# Fitting a helical minibinder to a Rubisco small subunit

A lone tryptophan sits in a loop beside a patch of strands on the target, the small subunit of ribulose bisphosphate carboxylase (Rubisco) from Cyanophyceae. A 93-residue minibinder directed at this site was mutated step by step, each variant being made from, and compared with, the best design so far, called the working design. All structures and binding outcomes here were computed, and none was measured.

Target sequence: MSTEAVAQVRQHLRLGHRVGLEYADPRRFKAGSWQSGPTLAATQEAEVLAQIEQFLAQHSGDYVRLLGIDPRAKLRQFEQVIQTPG

Starting binder: SESSSSDAEELFAQFIDLARQFKNSFPSNDESRRELKRLLRRMRRNPGEDIEFFYDELKRIVKRASPDNPKAESLFERIREYYREIMRALRRQ

In silico complex, binder last:
Amino acid sequence: MSTEAVAQVRQHLRLGHRVGLEYADPRRFKAGSWQSGPTLAATQEAEVLAQIEQFLAQHSGDYVRLLGIDPRAKLRQFEQVIQTPG
Amino acid sequence: SESSSSDAEELFAQFIDLARQFKNSFPSNDESRRELKRLLRRMRRNPGEDIEFFYDELKRIVKRASPDNPKAESLFERIREYYREIMRALRRQ
Repeated sequence: MSTEAVAQVRQHLRLGHRVGLEYADPRRFKAGSWQSGPTLAATQEAEVLAQIEQFLAQHSGDYVRLLGIDPRAKLRQFEQVIQTPG
Repeated sequence: SESSSSDAEELFAQFIDLARQFKNSFPSNDESRRELKRLLRRMRRNPGEDIEFFYDELKRIVKRASPDNPKAESLFERIREYYREIMRALRRQ
């Protein structure tokens, strides 16, 4: 996982956001259609990073994007692609 | 190299995803949204080709909308950062 993606995870956790994941195979990505993955319950950085890495491995053929969910505003924050197929 | 190619692919994927978020920041019946939809279809068919044209079009649209759409402005700032990285990567070739 890239340094930039790790930094984004840290920022979300500092802001009290829940970390969420979405994925899309190449056809869905071309169409702009993201499928929902988990919203992670863990709050400790090491546990969150380990869960993300597990998800990336399970979806190695997919684009994956990382996002934060602000529980107060119930808004999605800073969607960022963190994996491409291949 | 493989590493360089993989980095460029990720940068371009994020650029496209941000451009879609930028499109979605406009109302569903907005002319800019229809324009962006057509632009994104072209960009997806020819990845990497004419990226300067696509970037210039996004910039034109945000300047037109900027005072009334802070979400679009914020998304465009992120688009600019990824565009700069893509162009830097392409120029090293």

## Helix 1 against the target's strands

Step 1 combined A13V and D17S in the binder's first helix. A13 had rested against target F29 and Y63. D17 had formed a hydrogen bond with the tryptophan, target W34, and a salt bridge with target R65, while also touching V81. With these mutations, the binder likely ranked far below the working design. It could not be placed reliably on the target. Crowding by valine or loss of the aspartate's bonds could have been responsible, and both mutations were dropped.

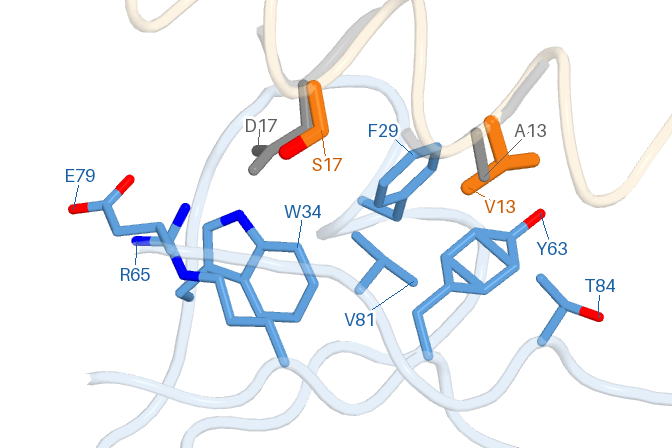
A13V and D17S near target F29, W34, Y63 and R65, with old side chains in gray, new ones in orange and target residues in blue. Each close-up shows one of several predicted models, with close polar atoms joined by dashes; the text follows the consensus of the predictions, so the two can differ.

Step 2 made Q14N. The binder's glutamine had hydrogen-bonded to the backbone of target E79 and V81 and lain against Q80 and V81. Here the mutation raised predicted binding greatly, and it entered the working design. Asparagine kept only the bond and packing with target V81, while binder I16 gained contact with target F29. An amide shorter by one methylene may have let the helix settle better against the strand.

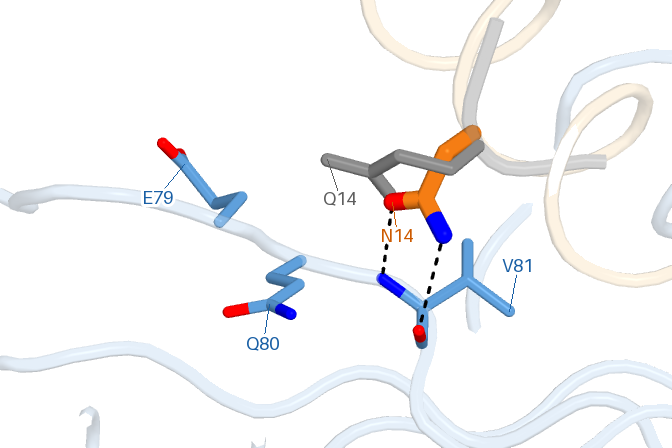
Binder Q14N beside target E79, Q80 and V81.

Step 3 paired D17N with R44A. Binder D17 had engaged target W34, R65 and V81, and R44, in helix 2, had leaned on target K30. Once both were made, the binder was expected to grip more loosely than the working design, so neither was kept. N17 bonded to target R65 and the E79 backbone but lost W34 and the salt bridge, while A44 still reached K30. At target E79, binder Q21 gained a bond and R78 lost one. The missing negative charge was a plausible cause, though this pair could not establish it.

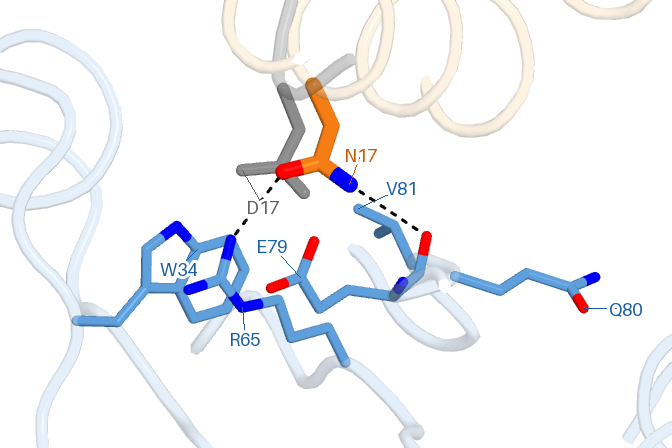
Binder D17N among target W34, R65, E79 and V81.

## Helix 1 near the tryptophan loop

Step 4 introduced R20H, where the binder's arginine had been touching only target G32. With R20H, the binder likely ranked above the working design, and the mutation was carried forward. Histidine hydrogen-bonded to the backbone of target K30 and G32 and nestled against A31 and G32. Where a helix ends in alanine and runs into glycine, the backbone is accessible, which probably suited a compact polar ring.

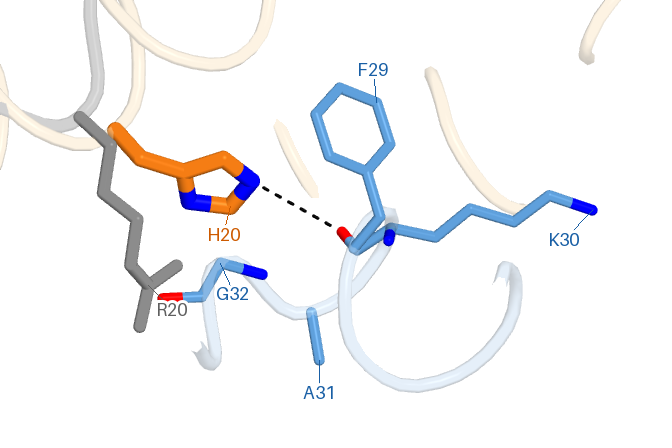
Binder R20H beside target F29, K30, A31 and G32.

Step 5 changed the next binder residue with Q21R. The glutamine had lain against target E79. Here the mutation sharply lowered predicted binding and was discarded. No dependable bound arrangement emerged, so contacts could not explain the result. Arginine might seem a natural partner for E79, but target R65 was also nearby and may have repelled it.

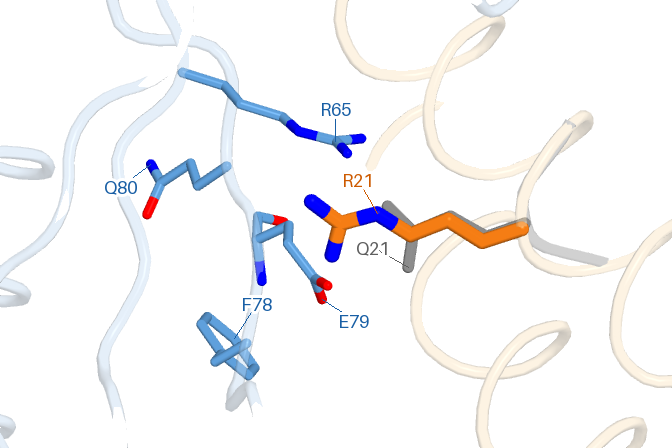
Binder Q21R, laid onto the earlier design's pose, near target R65, F78, E79 and Q80.

Step 6 made D17N alone, replacing the aspartate that bonded to target W34 and R65. Once it was made, the modelled grip was far looser than the working design's, and D17 stayed. As before, asparagine bonded to target R65 and the E79 backbone, gave up W34, and left binder R78 without its bond to E79. Since the two side chains are nearly the same size, the loss pointed to the carboxylate, which can accept tryptophan's hydrogen bond while pairing with arginine's charge.

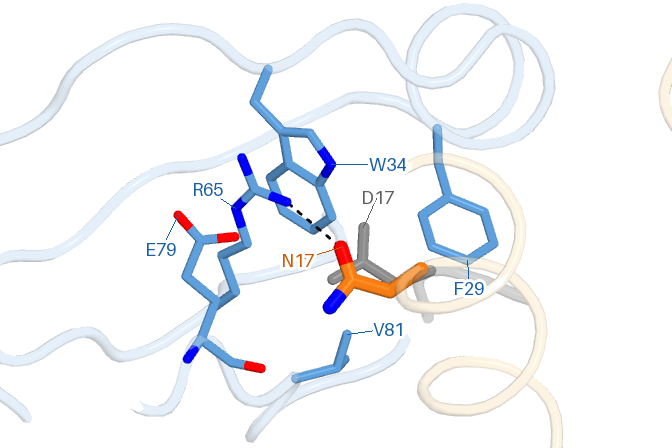
Binder D17N with target F29, W34, R65, E79 and V81.

## The binder's body and the target's hydrophobic surface

Step 7 made Y83R in binder helix 4, at a tyrosine with no consistent target contact. With Y83R, the binder likely ranked far below the working design, which was retained. The variant had no trustworthy placement on the target. The tyrosine may have supported the binder's own fold, a reminder that a residue outside the interface is not necessarily free to change.

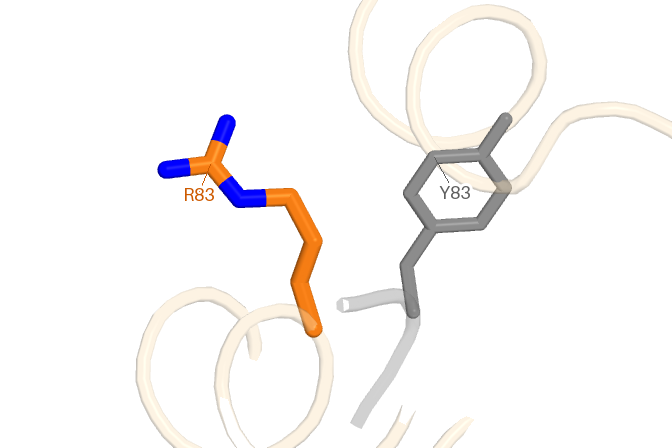
Binder Y83R, with no target residue close enough to be drawn.

Step 8 tested A13S. The binder's methyl group had sat among target F29, Y63 and V81. Here serine lowered predicted binding steeply and was rejected. The complex could no longer be modelled with confidence. Burying a hydroxyl in this largely nonpolar spot probably cost more in lost hydration than it returned.

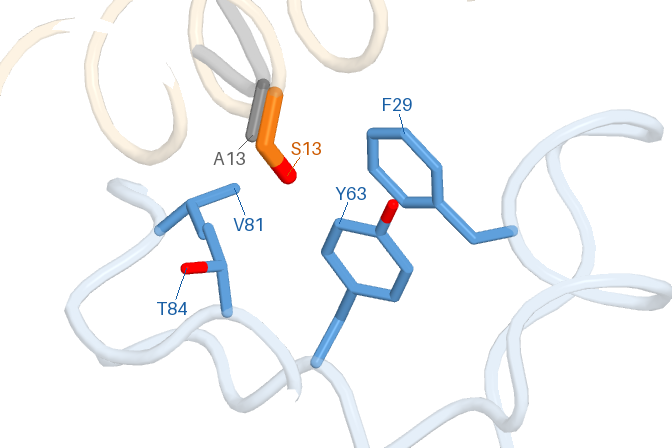
Binder A13S, laid onto the earlier design's pose, near target F29, Y63, V81 and T84.

Step 9 made I16T one helical turn away, where isoleucine had touched target F29. Once it was made, the binder was expected to hold about as tightly as the working design, and I16 was left in place. Threonine also reached F29, suggesting that a smaller branched side chain was enough for this contact.

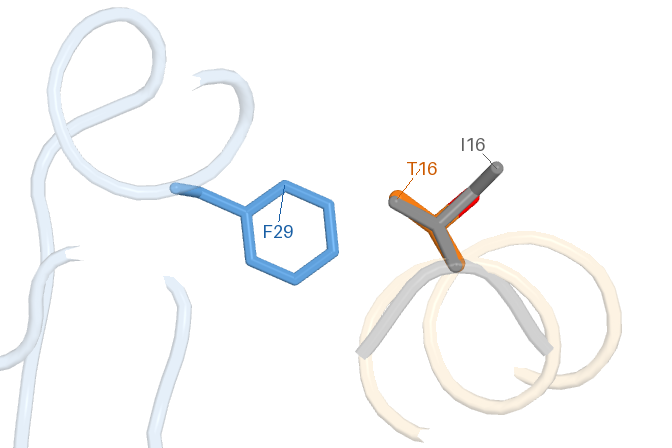
Binder I16T beside target F29.

Step 10 combined E10L in helix 1 with R44A in helix 2. E10 had touched target I82, and R44 target K30. With the pair, the binder likely ranked above the working design, and both mutations were adopted. Leucine spread across target V81, I82, Q83 and T84, A44 only grazed K30, and binder E9 gained a hydrogen bond to target T84. Broader nonpolar packing along the strand was an appealing explanation, but neither mutation was tested alone.

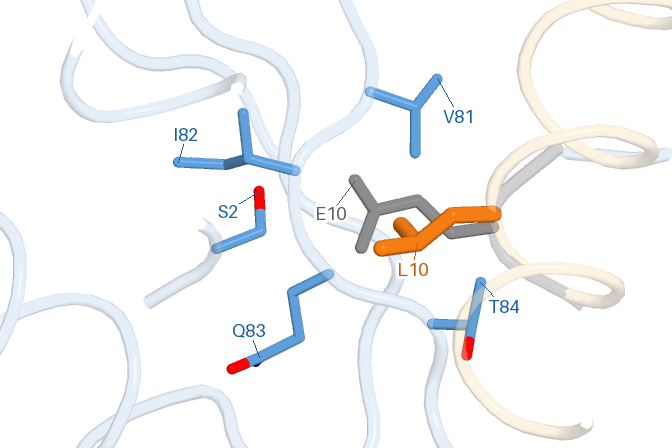
Binder E10L along target V81, I82, Q83 and T84.

## Polar contacts and the rim of the site

Step 11 made K23R at a helix 1 lysine that had no lasting contact with the target. Here the mutation kept predicted binding steady and was not taken up. Arginine merely brushed target A31, so exchanging one positive side chain for another probably changed little.

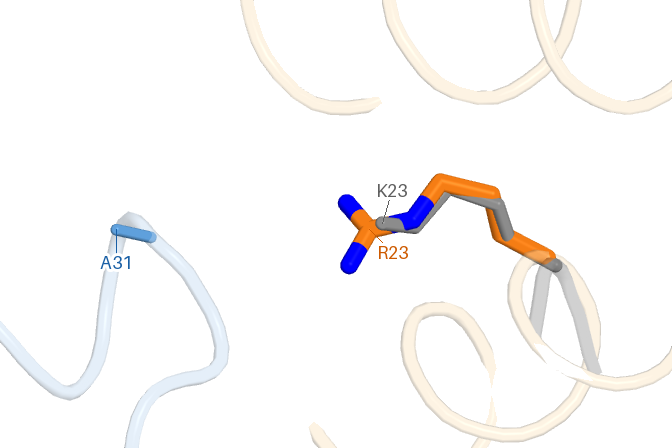
Binder K23R near target A31.

Step 12 reversed a charge with D17R, at the binder's partner for target W34 and R65. Once it was made, the predicted grip was looser than the working design's, and aspartate was kept. Arginine formed a salt bridge and a backbone hydrogen bond with target E79, but abandoned W34 and R65, and binder R78 lost its own bond to E79. The new salt bridge apparently did not repay the loss of the original network.

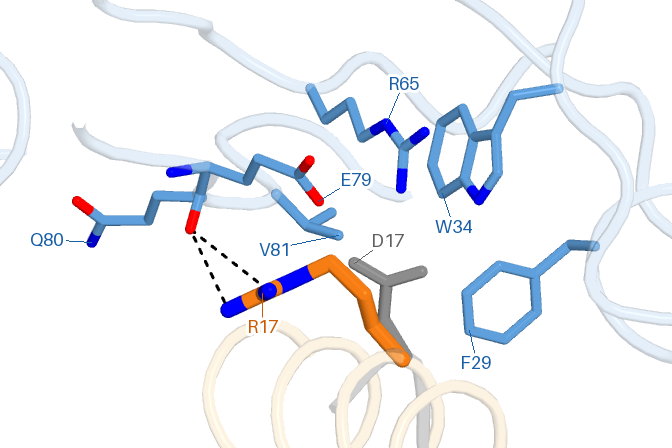
Binder D17R among target W34, R65, E79 and V81.

Step 13 joined N14Q with R78A. Binder N14 had bonded to the backbone of target V81, while R78, in helix 4, had lain against target F78 and bonded to the E79 backbone. With both mutations, the binder likely ranked below the working design, and they were set aside. Q14 kept the V81 bond and added contact with Q80, but A78 no longer held the target. Binder L10 lost target Q83 and A13 lost V81, although binder Y82 gained a bond to Q80. The longer amide may have shifted helix 1, in keeping with step 2, but R78A could also have contributed.

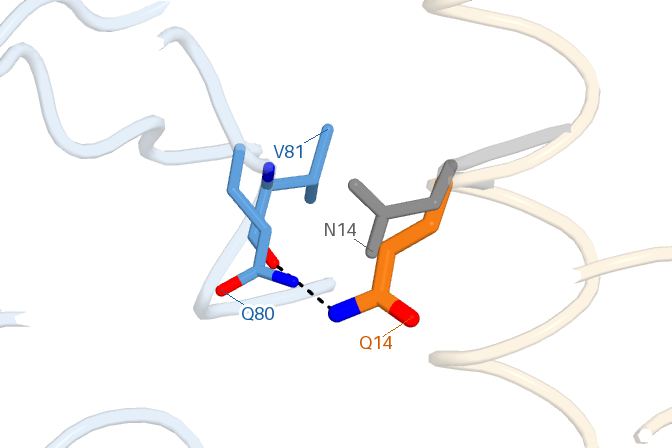
Binder N14Q beside target Q80 and V81.

Step 14 paired E9K with R78Q. Binder E9, in helix 1, had hydrogen-bonded to target T84, and R78 had engaged target F78 and E79. Here the mutations left predicted binding about level, and the working design stood. K9 scarcely reached T84, and Q78 made no regular contact. Both original interactions therefore seemed dispensable, unless opposing effects had cancelled.

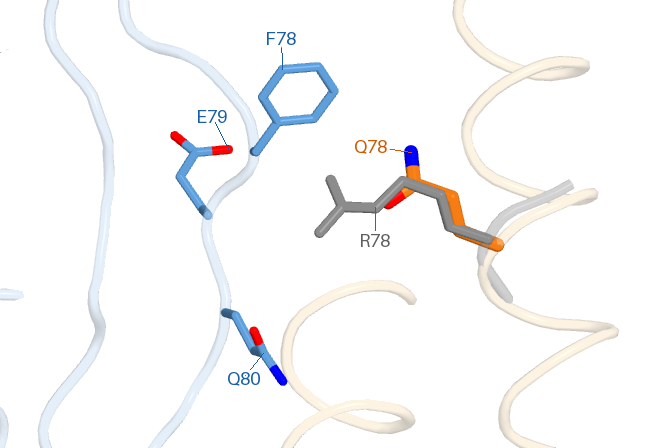
Binder R78Q near target F78, E79 and Q80.

Step 15 made N24R in helix 1, where asparagine had no persistent target partner. Once it was made, the binder was expected to grip about as firmly as the working design, so N24 remained. Arginine bonded to the backbone of target G32 but came close to the like charge of target R65. Repulsion may have offset the added bond.

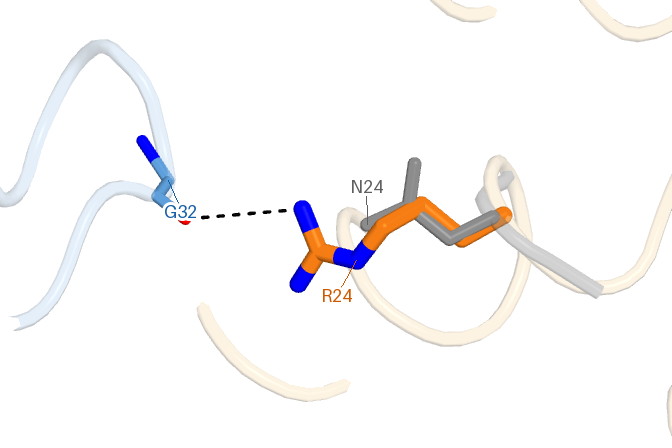
Binder N24R near target G32.

Step 16 combined A13N with Y82I. In the working design, A13 fitted against target Y63 and V81, while Y82, in helix 4, only skimmed target Q80. With this pair, the binder likely ranked far below the working design, and neither mutation was kept. N13 touched target F29 and Y63 and bonded to T84, which lost its bond to binder E9. Binder I82 had no stable contact. A larger, polar residue at position 13 probably fitted poorly, as serine had suggested, though Y82I could not be ruled out.

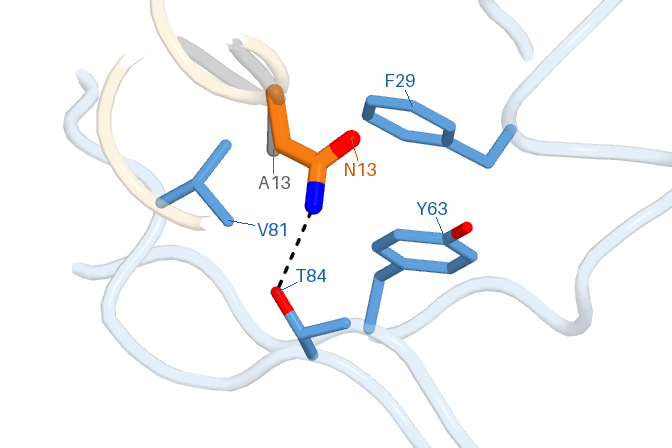
Binder A13N among target F29, Y63, V81 and T84.

## The whole interface

The best design carried E10L, Q14N, R20H and R44A. It was predicted to bind far better than the starting binder, and its interface was modelled with confidence.

Final binder: SESSSSDAELLFANFIDLAHQFKNSFPSNDESRRELKRLLRRMARNPGEDIEFFYDELKRIVKRASPDNPKAESLFERIREYYREIMRALRRQ

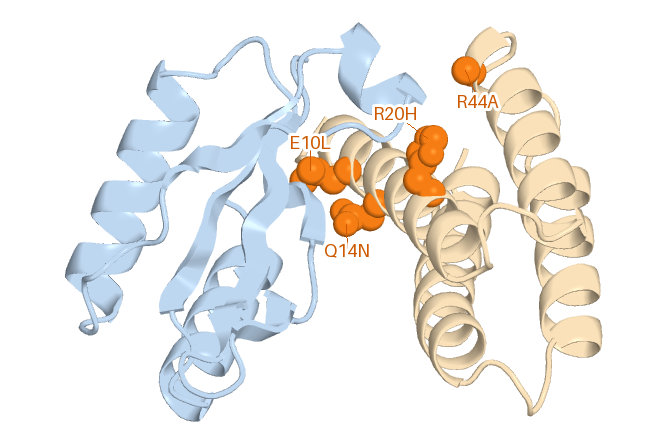
The final complex, with the target in pale blue, the binder in pale orange and the side chains that differ from the start as orange spheres.

The predictions favored a binder whose first helix carried the interface. They called for aspartate at position 17 to join target W34 and R65, and a small, nonpolar alanine at 13 against target Y63 and V81. Compact polar side chains suited the target's exposed backbone, with asparagine at 14 for V81 and histidine at 20 for the stretch from K30 to G32. Leucine at 10, lying along target V81 to T84, was favored in company with alanine at 44.

Binder positions 16, 23 and 24 tolerated the substitutions tried, as did 9 and 78 when changed together to lysine and glutamine. The predictions argued against neutralizing or reversing the charge at 17, adding polarity or perhaps bulk at 13, and placing arginine at 21 or in place of binder Y83.